Side-chain substitutions in a minibinder for an ArsR family regulator

The target, an ArsR family transcriptional regulator from Hyphomicrobiales: MNLGVDWEQVRRERARLVILRALAEQLNGSLDSSILEEVLPLSAIREDQPWIREQLKYLEKMDAIKLTVSESIMIATLTKRGRRHIDRDIAIEGVTRPPMLGE

The starting minibinder, 68 residues long: MTQEERDIMRYNSNQPKLFVKNLRAGKFTVDELIEILRKVAANTEMDDPAEQAKAVALFRRELEKVAQ

The target site spans a loop carrying Leu27 and Asn28, a strand from Ser30 to Asp32, and strands from Lys66 to Thr77 with Glu71 at their turn. Helical Lys80 and Arg83 lie at the edge. All structures and binding changes here are computed, with none measured. Each variant is compared with the incumbent, the best design so far.

1. Problem: What happens with histidine in place of the binder's Gln15 and aspartate in place of Phe19? Solution: The variant scores far below the incumbent, and the model cannot place it reliably. Gln15 had hydrogen-bonded to target Asp32, and Phe19 had rested against target Ile75. A carboxylate is probably a poor neighbor for isoleucine, but either substitution could be responsible.

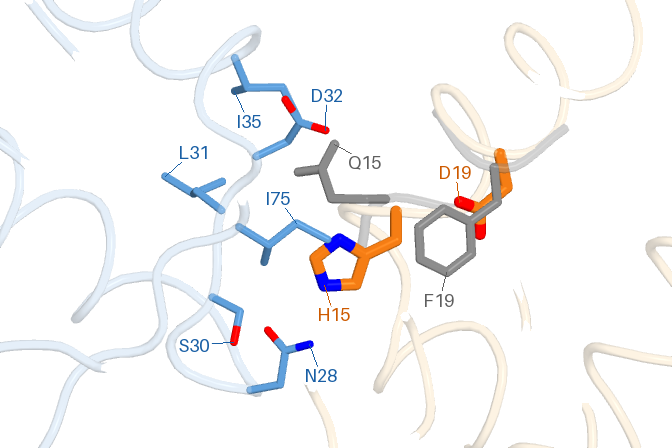
Histidine in place of Gln15 and aspartate in place of Phe19 near target Asp32 and Ile75, with old side chains gray, new ones orange and target residues blue. The close-ups each come from a single predicted structure, whose polar contacts are dashed; the text goes by what most predictions agree on, which may be fewer bonds.

2. Problem: How does the binder fare with asparagine in place of Gln15 and phenylalanine in place of Glu45? Solution: The calculation strongly disfavors the pair. Asn15, one carbon shorter, loses the hydrogen bond to target Asp32 and only grazes target Asn28. Phe45 finds no lasting partner where glutamate bonded to the backbone of target Lys80. Either loss may matter.

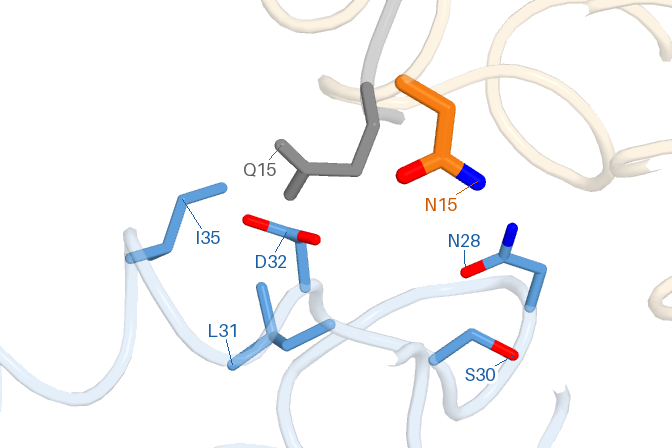
Asparagine in place of Gln15, with target Asn28 and Asp32.

3. Problem: What follows from tyrosine in place of the binder's Asn22 and phenylalanine in place of Lys39? Solution: The modelled interface deteriorates sharply, leaving no trustworthy pose. The original residues lay against target Ile73 and Thr68, respectively. One or both rings may be too bulky for this strand surface.

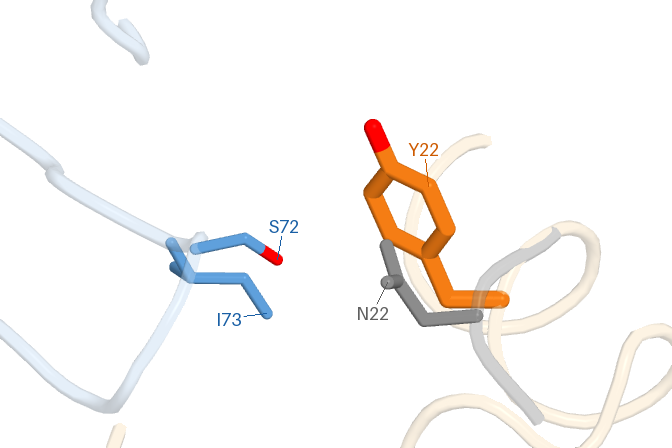
Tyrosine in place of Asn22, overlaid on the earlier pose beside target Ser72 and Ile73.

4. Problem: What does glutamate in place of the binder's Asn14 do? Solution: It scores below the incumbent. This loop asparagine hydrogen-bonded to the backbone of target Ser30, whereas glutamate merely brushes target Ile35. The longer side chain, which lacks a hydrogen-bond donor, seems ill suited to that backbone.

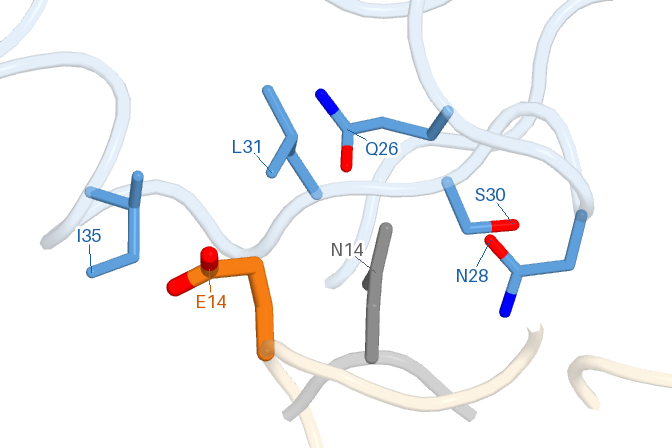
Glutamate in place of Asn14, with target Ser30 and Ile35.

5. Problem: How does methionine in place of the binder's Leu33, in helix 3, compare? Solution: The calculation disfavors it. Leucine's faint contact with target Ile73 disappears, as does binder Asn22's contact with the same residue. A shift in helix packing is possible, though the contacts do not establish it.

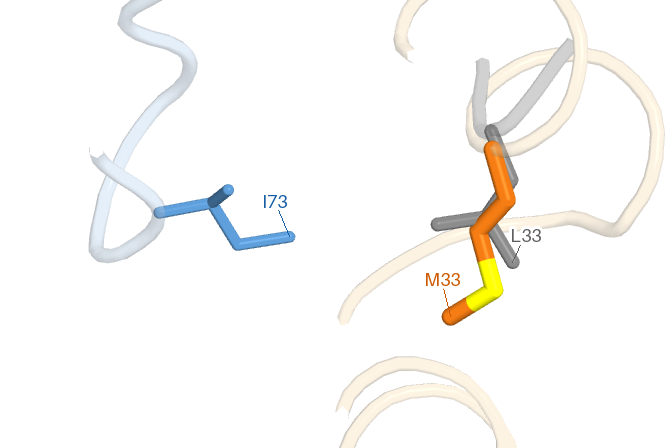
Methionine in place of Leu33, with target Ile73.

6. Problem: What comes of arginine in place of the binder's Tyr11 and lysine in place of Phe28? Solution: The modelled interface improves, and the variant becomes the incumbent. Phe28 lay against target Ser70 and Ile73. Lysine keeps the Ile73 contact, hydrogen-bonds to Ser70 and forms a salt bridge with target Glu71. Arg11 only skims target Leu27, where tyrosine had packed. Lysine thus looks the likelier contributor, although the pair does not isolate it.

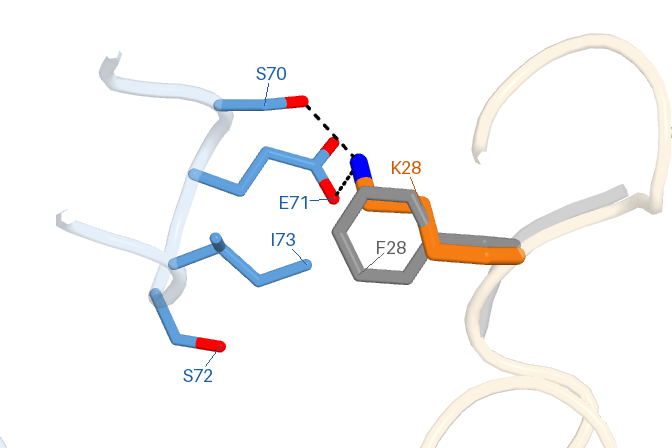
Lysine in place of Phe28, with target Ser70, Glu71 and Ile73.

7. Problem: What about tyrosine in place of the binder's Arg11, with phenylalanine in place of Leu37? Solution: This scores above the incumbent, and both substitutions carry forward. The restored tyrosine lies against target Leu27 and Asn28, both of which arginine hardly reached, and its backbone hydrogen-bonds to Asn28. A ring plausibly covers this loop better. Neither residue at binder position 37 holds a target contact, but an indirect contribution remains possible.

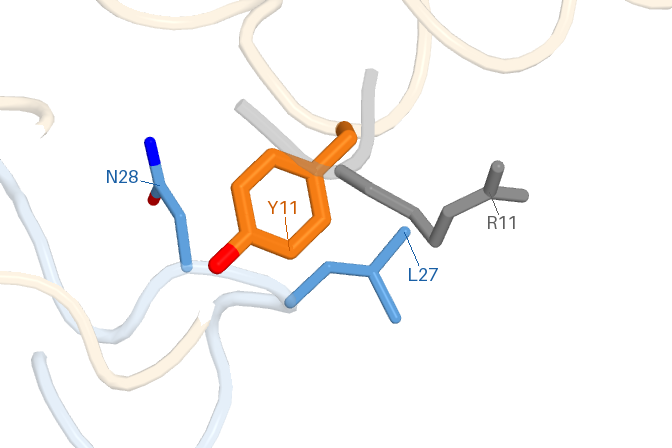
Tyrosine in place of Arg11, with target Leu27 and Asn28.

8. Problem: What results from tyrosine in place of the binder's Ile36 and glutamate in place of Asn43? Solution: The variant is heavily disfavored by the calculation, and its pose is uncertain. Ile36 had touched target Ser70, while Asn43 sat against target Lys66 and Thr77 and hydrogen-bonded to Thr68. Extra bulk or charge along helix 3 may spoil that fit.

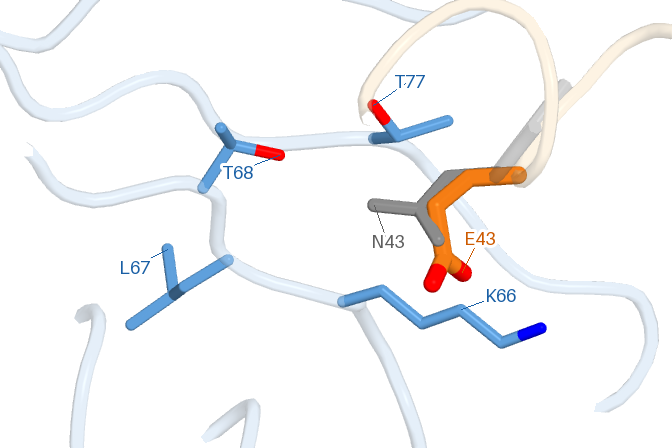
Glutamate in place of Asn43, overlaid on the earlier pose beside target Lys66, Thr68 and Thr77.

9. Problem: What is the effect of valine in place of the binder's Arg10? Solution: It scores far below the incumbent. Arginine lay along target Leu27, which valine does not reach. Binder Tyr11 also loses its packing and backbone bond to target Asn28, and binder Asn14 its bond to target Gln26. A long side chain may help seat helix 1 against this loop.

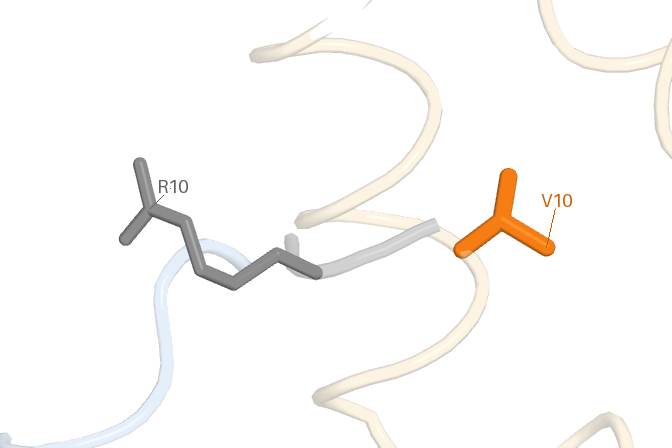
Valine in place of Arg10, with the old binder overlaid on the new pose and no target residue near enough to draw.

10. Problem: Where does phenylalanine in place of the binder's Asn12 leave the design? Solution: The calculation favors it, making it the new incumbent. A glancing contact with target Asn28 becomes a hydrogen bond from the binder's backbone, and binder Phe19 regains contact with target Ile75. Since the bond does not involve the ring, phenylalanine may act by adjusting how helix 1 sits.

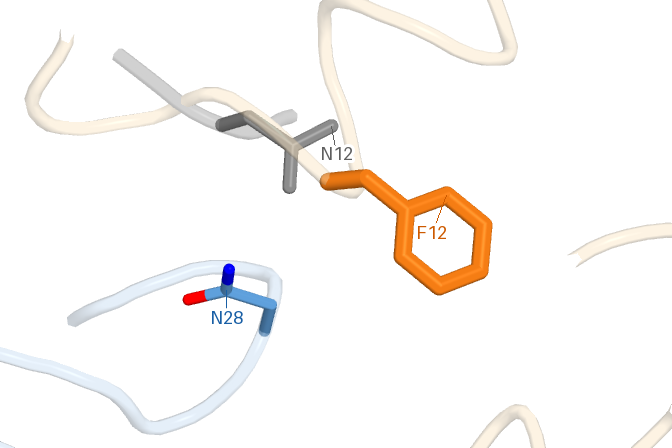
Phenylalanine in place of Asn12, with target Asn28.

11. Problem: How does arginine in place of the binder's Lys28 perform? Solution: The modelled interface deteriorates. Arginine retains the salt bridge to target Glu71 and the hydrogen bond to Ser70, and adds a bond to Ser70's backbone, but it leaves target Ile73. Extra polar contacts do not guarantee better predicted binding, and the cause of the decline is unclear.

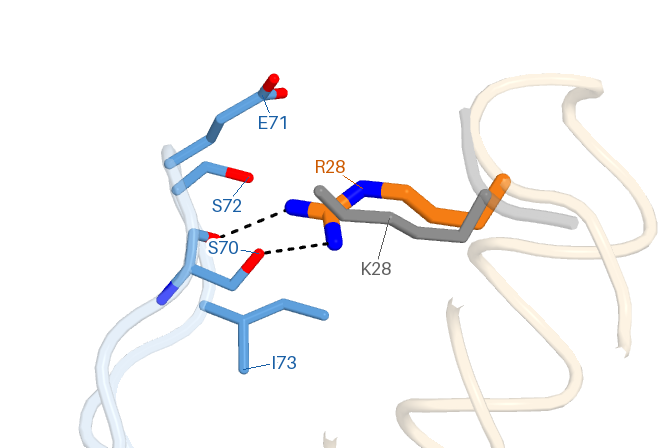
Arginine in place of Lys28, with target Ser70, Glu71 and Ile73.

12. Problem: What changes with serine in place of the binder's Thr44? Solution: The variant scores below the incumbent. Threonine lightly touches target Asn28, Ser30 and Thr77, and serine keeps only the first and last. The missing methyl group may fill a small gap, though such faint contacts explain little.

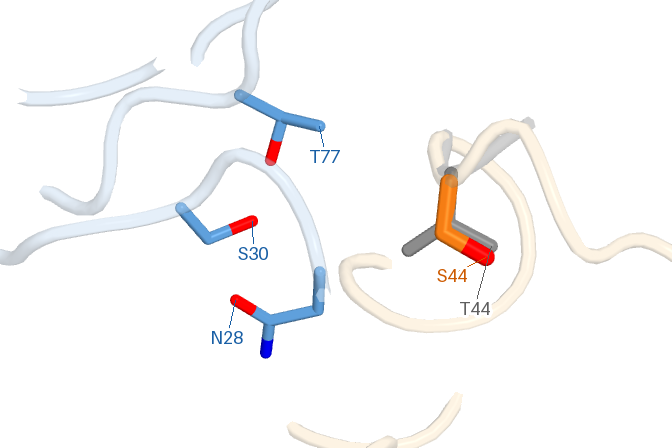
Serine in place of Thr44, with target Asn28, Ser30 and Thr77.

13. Problem: What happens with phenylalanine in place of the binder's Tyr11 and glutamine in place of Glu45? Solution: The variant scores about level with the incumbent, which stays. Phe11 reproduces tyrosine's contacts with target Leu27 and Asn28, suggesting that the hydroxyl is dispensable. Gln45 trades a salt bridge with target Arg83 for a hydrogen bond to Leu27's backbone. Offsetting effects cannot be excluded.

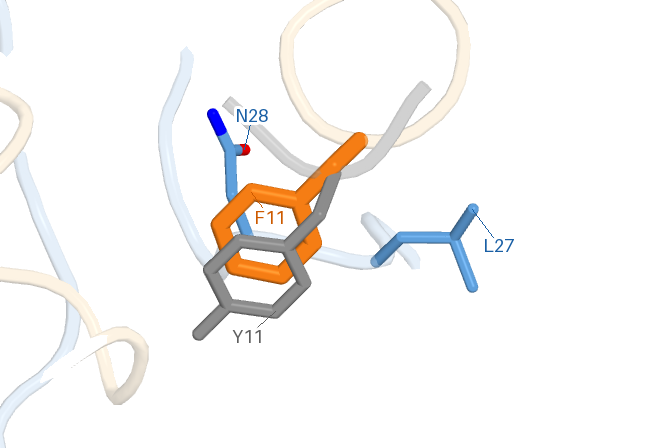
Phenylalanine in place of Tyr11, with target Leu27 and Asn28.

14. Problem: How do aspartate in place of the binder's Arg10 and histidine in place of Val40 fare? Solution: They are disfavored by the calculation. Aspartate scarcely reaches target Leu27, again suggesting that length matters there. His40 keeps valine's contacts with target Thr68 and Ile75, but neighboring binder Lys39 loses Thr68. The cost cannot be divided between the substitutions.

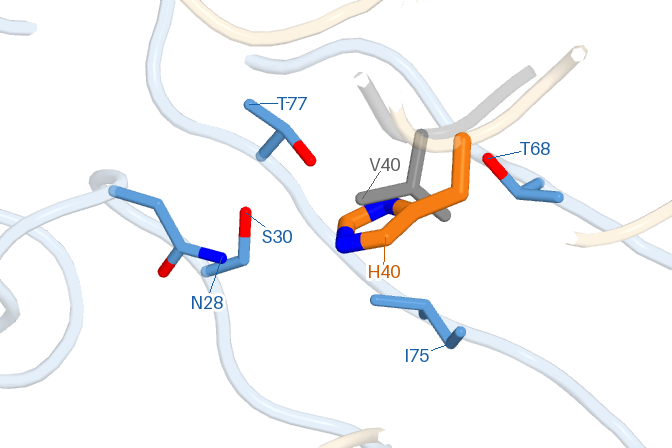
Histidine in place of Val40, with target Thr68 and Ile75.

15. Problem: What follows from alanine in place of the binder's Leu18 and leucine in place of Asn43? Solution: The modelled interface deteriorates greatly. Ala18 still meets target Asp32 but touches Ile73 instead of Ile75, with much less nonpolar surface to offer. Leu43 keeps the contacts with target Lys66 and Thr77, but its side chain cannot hydrogen-bond to Thr68. Both losses are plausible causes.

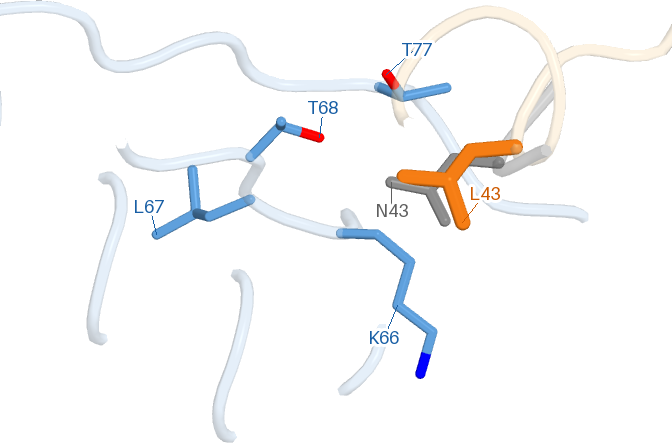
Leucine in place of Asn43, with target Lys66, Thr68 and Thr77.

16. Problem: What comes of asparagine in place of the binder's Tyr11 and valine in place of Asn22? Solution: The pair scores far below the incumbent. Asn11 makes only marginal contact with target Leu27 and Asn28, the backbone hydrogen bond is gone, and binder Arg10 loses Leu27 too. Val22 preserves the contact with target Ile73, so the missing ring is the stronger suspect, though it is not tested alone.

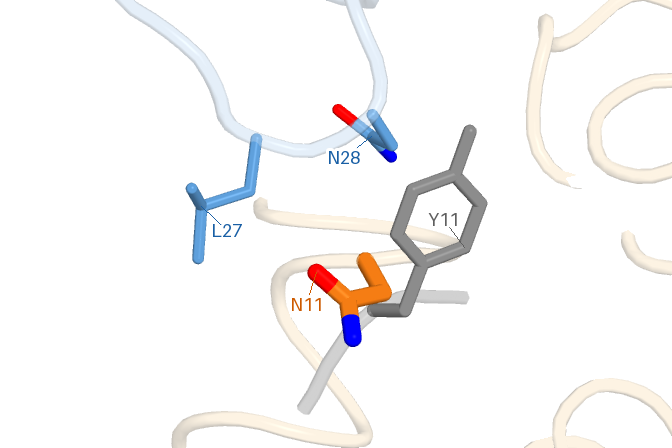
Asparagine in place of Tyr11, with target Leu27 and Asn28.

17. Problem: What does asparagine in place of the binder's Lys28 do? Solution: The modelled interface is about as good as before, and the incumbent remains. Asparagine gives up the bonds to target Ser70 and Glu71 and only grazes Ile73, while binder Glu45 loses its salt bridge to target Arg83. Neither salt bridge therefore appears essential, which tempers the reading of variant 6.

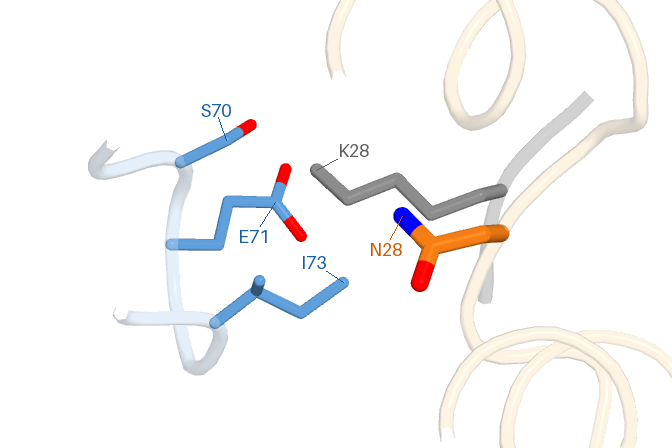
Asparagine in place of Lys28, with target Ser70, Glu71 and Ile73.

The best design overall is variant 10: MTQEERDIMRYFSNQPKLFVKNLRAGKKTVDELIEIFRKVAANTEMDDPAEQAKAVALFRRELEKVAQ

It carries phenylalanine in place of Asn12, lysine in place of Phe28 and phenylalanine in place of Leu37. It scores far above the starting binder, with a confidently predicted interface.

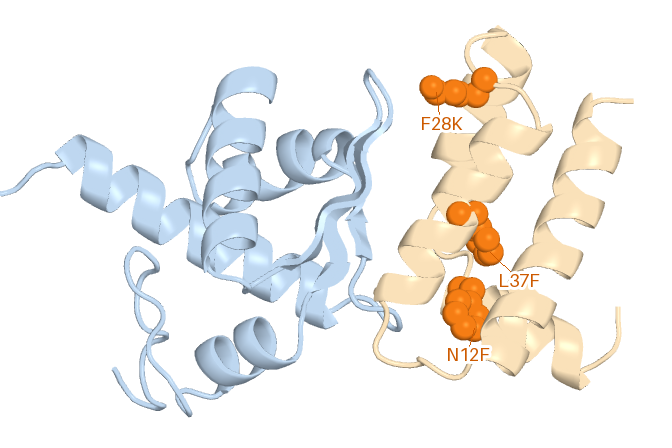
The final complex, with the target pale blue, the binder pale orange and side chains that differ from the start as orange spheres.

Against the target's Leu27–Asn28 loop, the predictions favor a long side chain at binder position 10, an aromatic ring at 11 and phenylalanine at 12. They favor keeping the binder's amides where they make hydrogen bonds: Asn14 to target Asn28 and Ser30, Gln15 to Asp32, and Asn43 to Thr68. Binder Leu18, Phe19, Ile36 and Val40 provide nonpolar cover around target Ile73 and Ile75, flanked by binder Asn22 and Lys39. Support for Gln15, Asn43 and this nonpolar patch comes from paired substitutions, so it is less specific.

The binder's edges appear more tolerant, accepting lysine or asparagine at 28 and glutamate or glutamine at 45. The predictions disfavor valine at 10, glutamate at 14, arginine at 28, methionine at 33 and serine at 44. More tentatively, they argue against new rings or negative charges facing the target's strands.